# Designing a nanobody against a Methanosarcinales CRM domain-containing protein

An exposed β-strand poses a chemical problem: its backbone and polar side chains are already content in water, so a binder must replace the hydrogen bonds it displaces. This site, on a CRM domain-containing protein from Methanosarcinales, mixes such groups with valines and charged residues beside a helix.

Target sequence: MNKSVEPLTMKPLINIGKSGVTDQVVSEIKEQMKGKSEIKIRILRNAPASATETASEVASRTGFNVEDVRGRTAILSR

Starting nanobody: EVQLVESGGGLVQPGGSLRLSCAASGFTFSIFSMSWVRQAPGKGLEWIGRINNKGTTNYNPSLQSLVTISRDNSKNTLYLQMNSLRAEDTATYYCARGRGPNPLALKYWGQGTTVTVSS

Predicted starting complex, target first:
């Protein structure tokens, strides 16, 4: 059985920009994960930290797992 | 600087068991999925399995009866337990950050540890 959607075909649900990982972003990510096993986020070029650092902060604040970080996108799972 | 260092390889007789370790540093180990991959001499990469932040595993179906992946997040260490080893399990074993199952999509790898199964 195929597992999660290949990152190339999955569209990011949330962009993280110059304000970084705000409480609002964390709340939105939690909301978007409802009813899903994973979601994709994009870390915009104006974000204050690297994609890996940003994904790590999101994961720590949500309790979600980081499945993959590729370029400026990350796959998070419940 | 992500670092992954495998250890525990060596010579083992057929039917034997071996536990490999992977020490991780340079990233928050406890929140990432991690994979084991192997490469037999002259062969391509073979994904063994992955484990997520909560300890949930997924395995290559052809190997799942032979291997168990575990992690100790307090020690930043990933483990591969191998049992009932056969000559065809002779390979270099790598840990990598990410879920697989396509090994070519995994960006951060260790240097590998070599397991030789020989009588």
């Amino acid at each position: 059985m195929n597992k999660s959607v290949e990152p190339l075909t999955m569209k990011p649900l949330i962009n993280i920009g110059k304000s970084g990982v705000t409480d609002q972003v964390v709340s939105e990510i939690k909301e978007q994960m409802k009813g899903k096993s994973e979601i994709k986020i994009r870390i915009l070029r104006n974000a204050p930290a690297s994609a890996t650092e940003t994904a790590s902060e999101v994961a720590s604040r949500t309790g979600f797992n980081v499945e993959d970080v590729r370029g400026r996108t990350a796959i998070l799972s419940r | 600087e992500v670092q992954l260092v495998e250890s525990g390889g060596g010579l083992v007789q057929p039917g034997g068991s071996l536990r490999l370790s992977c020490a991780a540093s340079g990233f928050t180990f406890s929140i990432f999925s991690m994979s084991w991959v192997r490469q037999a001499p002259g062969k391509g990469l073979e994904w063994i399995g992955r484990i997520n932040n909560k300890g949930t595993t997924n395995y290559n179906p052809s190997l799942q009866s032979l291997v168990t992946i575990s992690r100790d997040n307090s020690k930043n260490t990933l483990y591969l337990q191998m049992n009932s080893l056969r000559a065809e399990d002779t390979a270099t074993y790598y840990c990598a950050r990410g879920r697989g199952p396509n090994p070519l999509a995994l960006k951060y790898w260790g240097q590998g540890t070599t397991v030789t199964v020989s009588s």

All structures and binding effects described here are computed, not measured. Numbering is sequential along each chain and follows no antibody scheme. Each variant is compared with the parent sequence, the best design so far. Mutations are always in the binder, within its loops CDR1, CDR2 and CDR3.

## The CDR3 base and the CDR2 tip

Problem: Does R97Y, at the base of CDR3, weaken the interaction with the target?

Solution: Yes, the predicted interaction weakens greatly. Binder Arg97 only grazes target Thr52, yet with tyrosine no reliable binding arrangement emerges. So light a contact does not explain the loss; arginine may instead support the loop's shape.

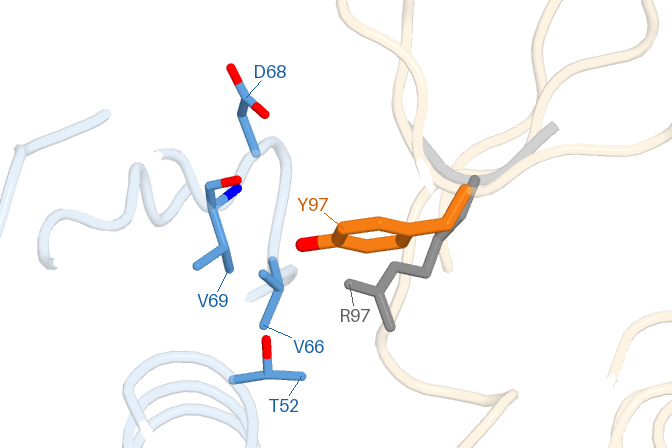
R97Y beside target Thr52, Val66, Asp68 and Val69, with the old side chain gray, the new one orange and target residues blue. Here and below, any dashes link polar atoms that lie close in one sampled model; the description keeps to bonds found in a majority of the models.

Problem: What consequence does G98A, next along CDR3, have for binding?

Solution: Predicted binding becomes much weaker. Binder Gly98 just brushes target Glu67, and the alanine variant cannot be placed with confidence. Even a methyl group may crowd this spot, or the loop may need glycine's backbone freedom.

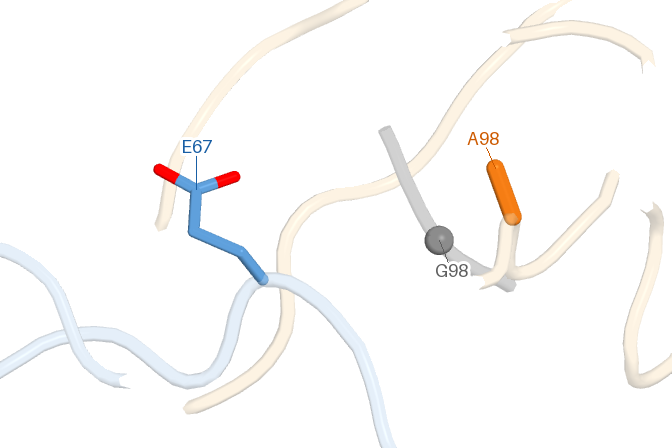
G98A near target Glu67, with the variant laid onto the parent's pose.

Problem: After N53H in CDR2, does the binder bind more or less avidly?

Solution: Far less avidly, the prediction suggests. Binder Asn53 hydrogen-bonds to the backbone of target Gly63, rests against target Asn65 and bonds to it through its own backbone. Histidine yields no convincing complex, perhaps because its ring cannot reproduce the smaller amide's geometry.

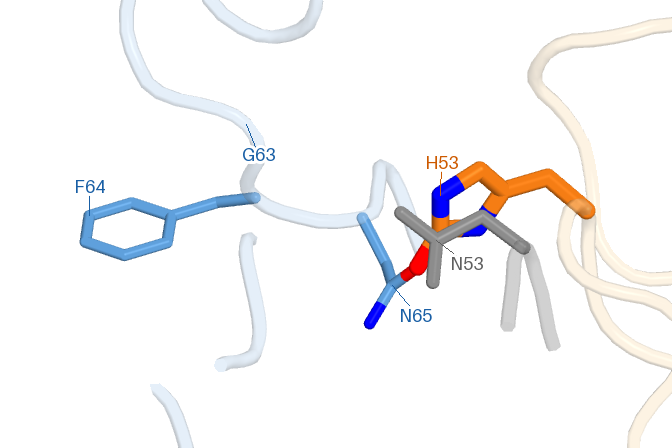
N53H with target Gly63, Phe64 and Asn65.

Problem: Does G98K in CDR3 weaken the interaction?

Solution: Yes, the computed interaction is far weaker. Glycine's light touch on target Glu67 gives way to an uncertain placement. A positive charge near glutamate looks attractive, but alanine also fares badly, suggesting that this position has trouble accepting a side chain.

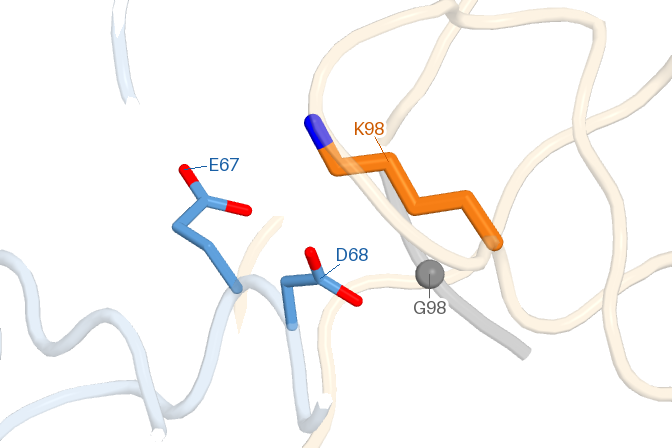
G98K with target Glu67 and Asp68.

## CDR1 and CDR2 along the target strand

Problem: What does S33R in CDR1 do to binding?

Solution: Binding is predicted to become much weaker. Binder Ser33 hydrogen-bonds to target Asn65 and Glu67, lies against Glu67, and pairs backbone to backbone with Val66. Arginine gives no dependable complex: although its charge complements glutamate, it is probably too long for this network.

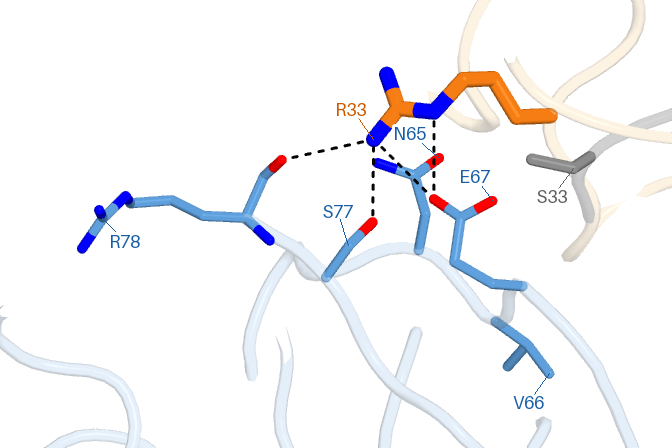
S33R with target Asn65, Val66, Glu67, Ser77 and Arg78.

Problem: With S33Q at the same position, is binding more or less avid?

Solution: Much less avid, by prediction. No settled arrangement replaces serine's bonds to the target strand. Glutamine can hydrogen-bond too, but its polar group sits farther from the backbone, so polarity alone seems insufficient.

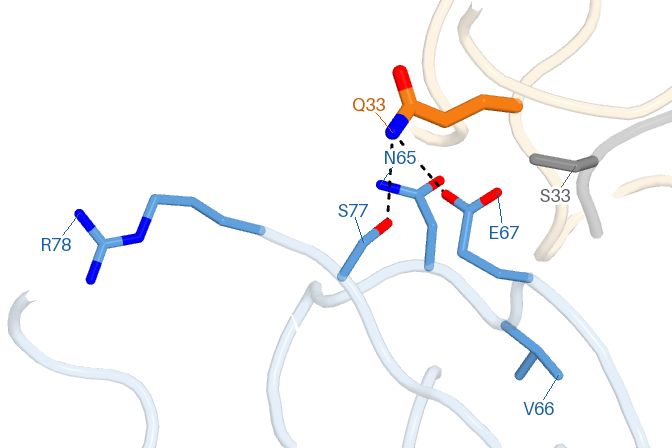
S33Q with target Asn65, Val66, Glu67, Ser77 and Arg78.

Problem: Does R50H in CDR2 weaken the interaction?

Solution: Yes, it weakens the modelled interaction. Binder Arg50 forms a salt bridge with target Glu67, whereas the shorter, mostly neutral histidine makes no lasting contact. Binder Asn53 also loses its bond to target Gly63. New packing between binder Phe32 and target Val69 apparently cannot compensate.

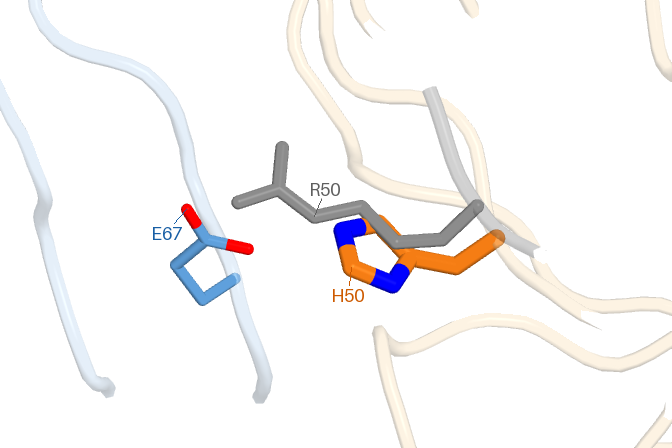
R50H with target Glu67.

Problem: What consequence does N52T in CDR2 have for binding?

Solution: Predicted binding becomes stronger. Binder Asn52 scarcely reaches target Asn65, while threonine nestles against it. Its compact, branched side chain plausibly fits this surface more closely. N52T joins the parent sequence.

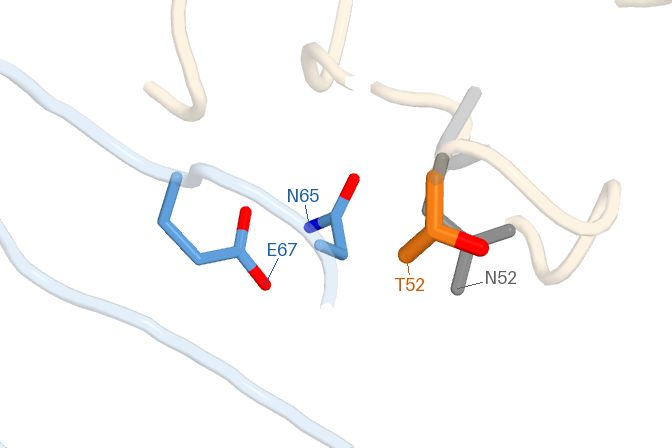
N52T with target Asn65 and Glu67.

Problem: After S33L in CDR1, does the binder hold the target more or less avidly?

Solution: Far less avidly, according to the calculation. Leucine lacks serine's hydroxyl for bonding to the target around Asn65 and Glu67, and no credible complex results. Charged, polar and hydrophobic replacements all suffer here, pointing to their shared bulk as the likely cause.

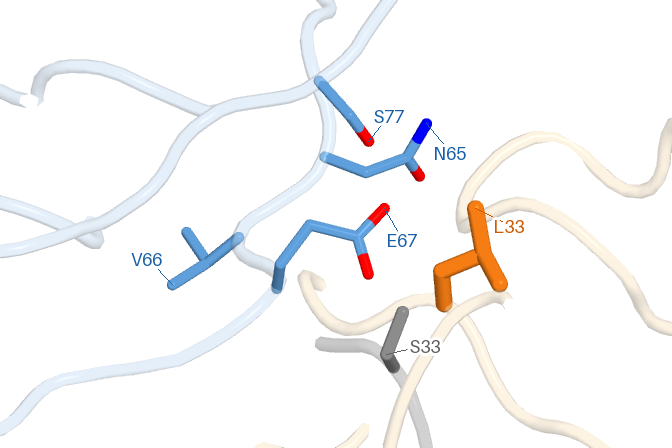
S33L with target Asn65, Val66, Glu67 and Ser77.

## The CDR3 loop and the charged residues

Problem: Does P101L, within CDR3, weaken the interaction?

Solution: No, the predicted interaction tightens. Neither proline nor leucine keeps a steady hold on the target, so contacts do not explain the gain. Removing proline's backbone constraint may let the loop settle better. The parent sequence now carries N52T+P101L.

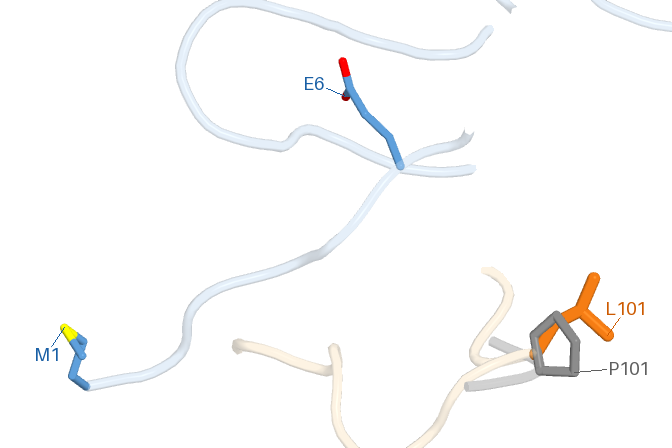
P101L with target Met1 and Glu6.

Problem: How does K107S, late in CDR3, affect binding?

Solution: Computed binding becomes much weaker. Binder Lys107 has no persistent target contact, while serine hydrogen-bonds to target Arg70 and the whole binder shifts. Binder Phe32 now meets target Asp68 and Val69, and binder Arg97 forms a salt bridge with Asp68. However, binder Ile31 leaves target Ala59, and binder Ser33 loses its bonds to target Asn65. The original contacts appear to be worth more than the new ones.

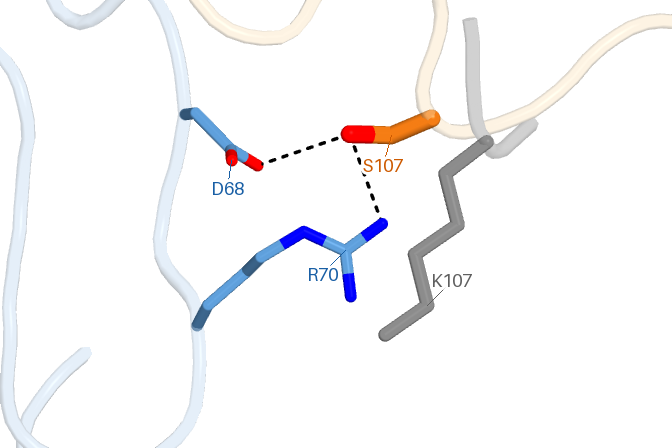
K107S with target Asp68 and Arg70, the old binder laid onto the new pose.

Problem: After R99H in CDR3, is the target bound more or less avidly?

Solution: Much less avidly, the prediction indicates. Binder Arg99 makes a salt bridge with target Glu38, plus packing and a backbone-to-backbone hydrogen bond with target Glu67. Histidine merely skims Glu67, probably lacking the reach and charge to anchor the loop. Binder Leu101 gains contact with target Val5 without offsetting the loss.

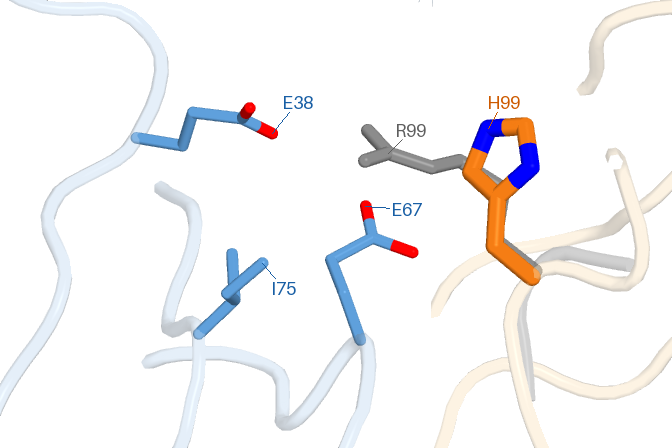
R99H with target Glu38, Glu67 and Ile75.

Problem: Does R50Y in CDR2 loosen the interaction?

Solution: Yes, the expected loss is large. Tyrosine cannot replace arginine's salt bridge to target Glu67, and the binder's placement becomes unreliable. Together with histidine's result, this suggests that positive charge matters here; tyrosine's bulk may add to the cost.

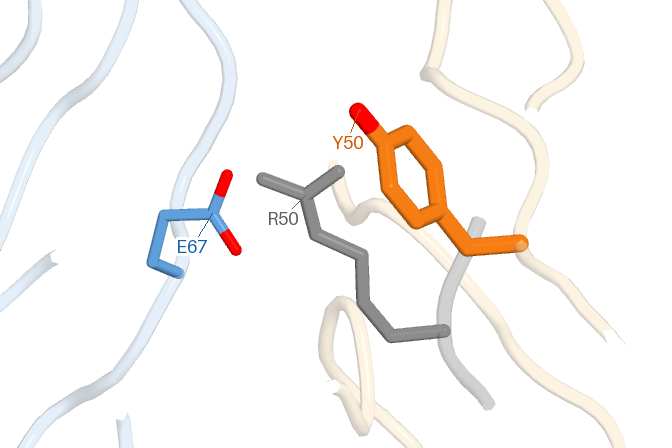
R50Y with target Glu67.

## Around target Val69 and Arg70

Problem: What consequence does F32W in CDR1 have for binding?

Solution: Modelled binding becomes stronger. Binder Phe32 lies against target Val66; tryptophan keeps that contact and extends to Val69. The larger ring system probably shields more of this hydrophobic patch from water. F32W joins the parent sequence.

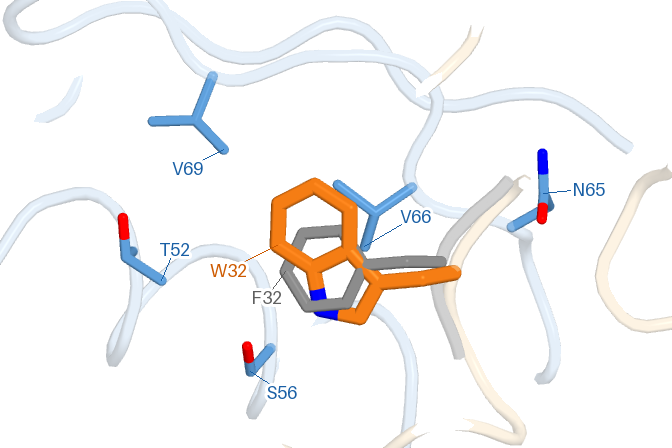
F32W with target Thr52, Ser56, Asn65, Val66 and Val69.

Problem: After A105G in CDR3, does the binder bind more or less avidly?

Solution: Apparently neither; predicted binding looks unchanged. The backbone of binder Ala105 hydrogen-bonds to target Arg70, whereas glycine maintains no contact. That bond seems to contribute little. The parent sequence keeps alanine.

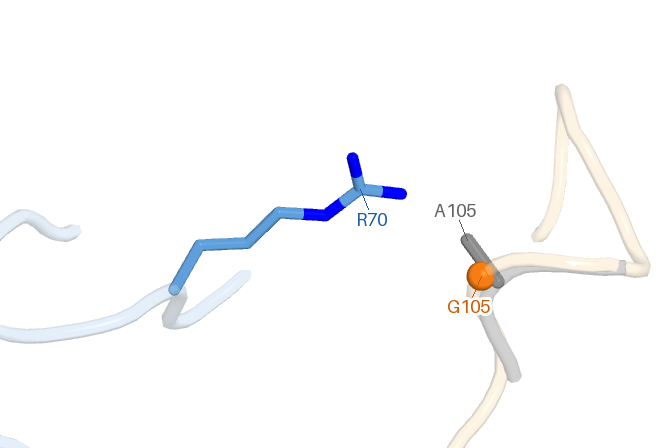
A105G with target Arg70.

Problem: Does A105Q, at the same position, weaken the interaction?

Solution: No, the computed interaction is essentially unaffected. Glutamine hydrogen-bonds to target Arg70 in place of alanine's backbone bond. Water may compete for either bond, which would also fit glycine's result. Alanine stays.

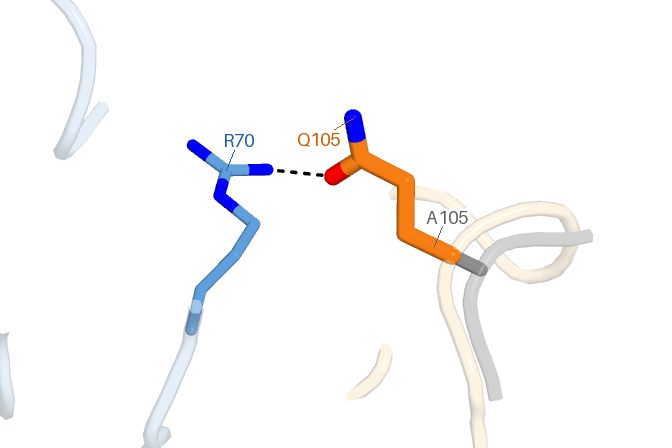
A105Q with target Arg70.

## The whole interface

The best design is F32W+N52T+P101L. It is predicted to bind far better than the starting nanobody, and its interface is modelled with confidence.

Final sequence: EVQLVESGGGLVQPGGSLRLSCAASGFTFSIWSMSWVRQAPGKGLEWIGRITNKGTTNYNPSLQSLVTISRDNSKNTLYLQMNSLRAEDTATYYCARGRGLNPLALKYWGQGTTVTVSS

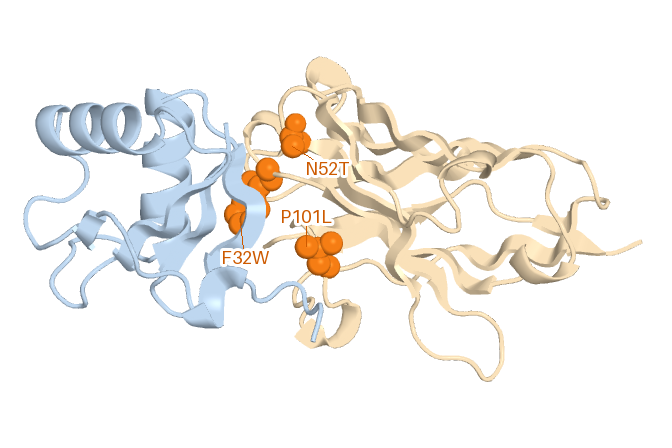
The final complex, target pale blue and binder pale orange, with the side chains changed by F32W+N52T+P101L as orange spheres.

The predictions favor a binder that pairs its backbone with the target strand: binder Ile31 and Ser33 with target Val66, and binder Arg99 with target Glu67. They favor long, positive side chains at binder Arg50 and Arg99, which reach target Glu67 and Glu38 respectively. Around target Asn65, they prefer the compact polar set of binder Ser33, Thr52 and Asn53. A broad aromatic at binder position 32 suits target Val66 and Val69, while binder Ile31 rests on the target helix at Ser56 and Ala59.

Within CDR3, the predictions favor Arg97, Gly98, Leu101 and Lys107 despite little direct contact, and position 105 tolerates both replacements tried. They argue against enlarging positions 33, 53 or 98, exchanging the salt-bridging arginines for rings, or gaining peripheral contacts at the expense of the hydrogen bonds to target Asn65.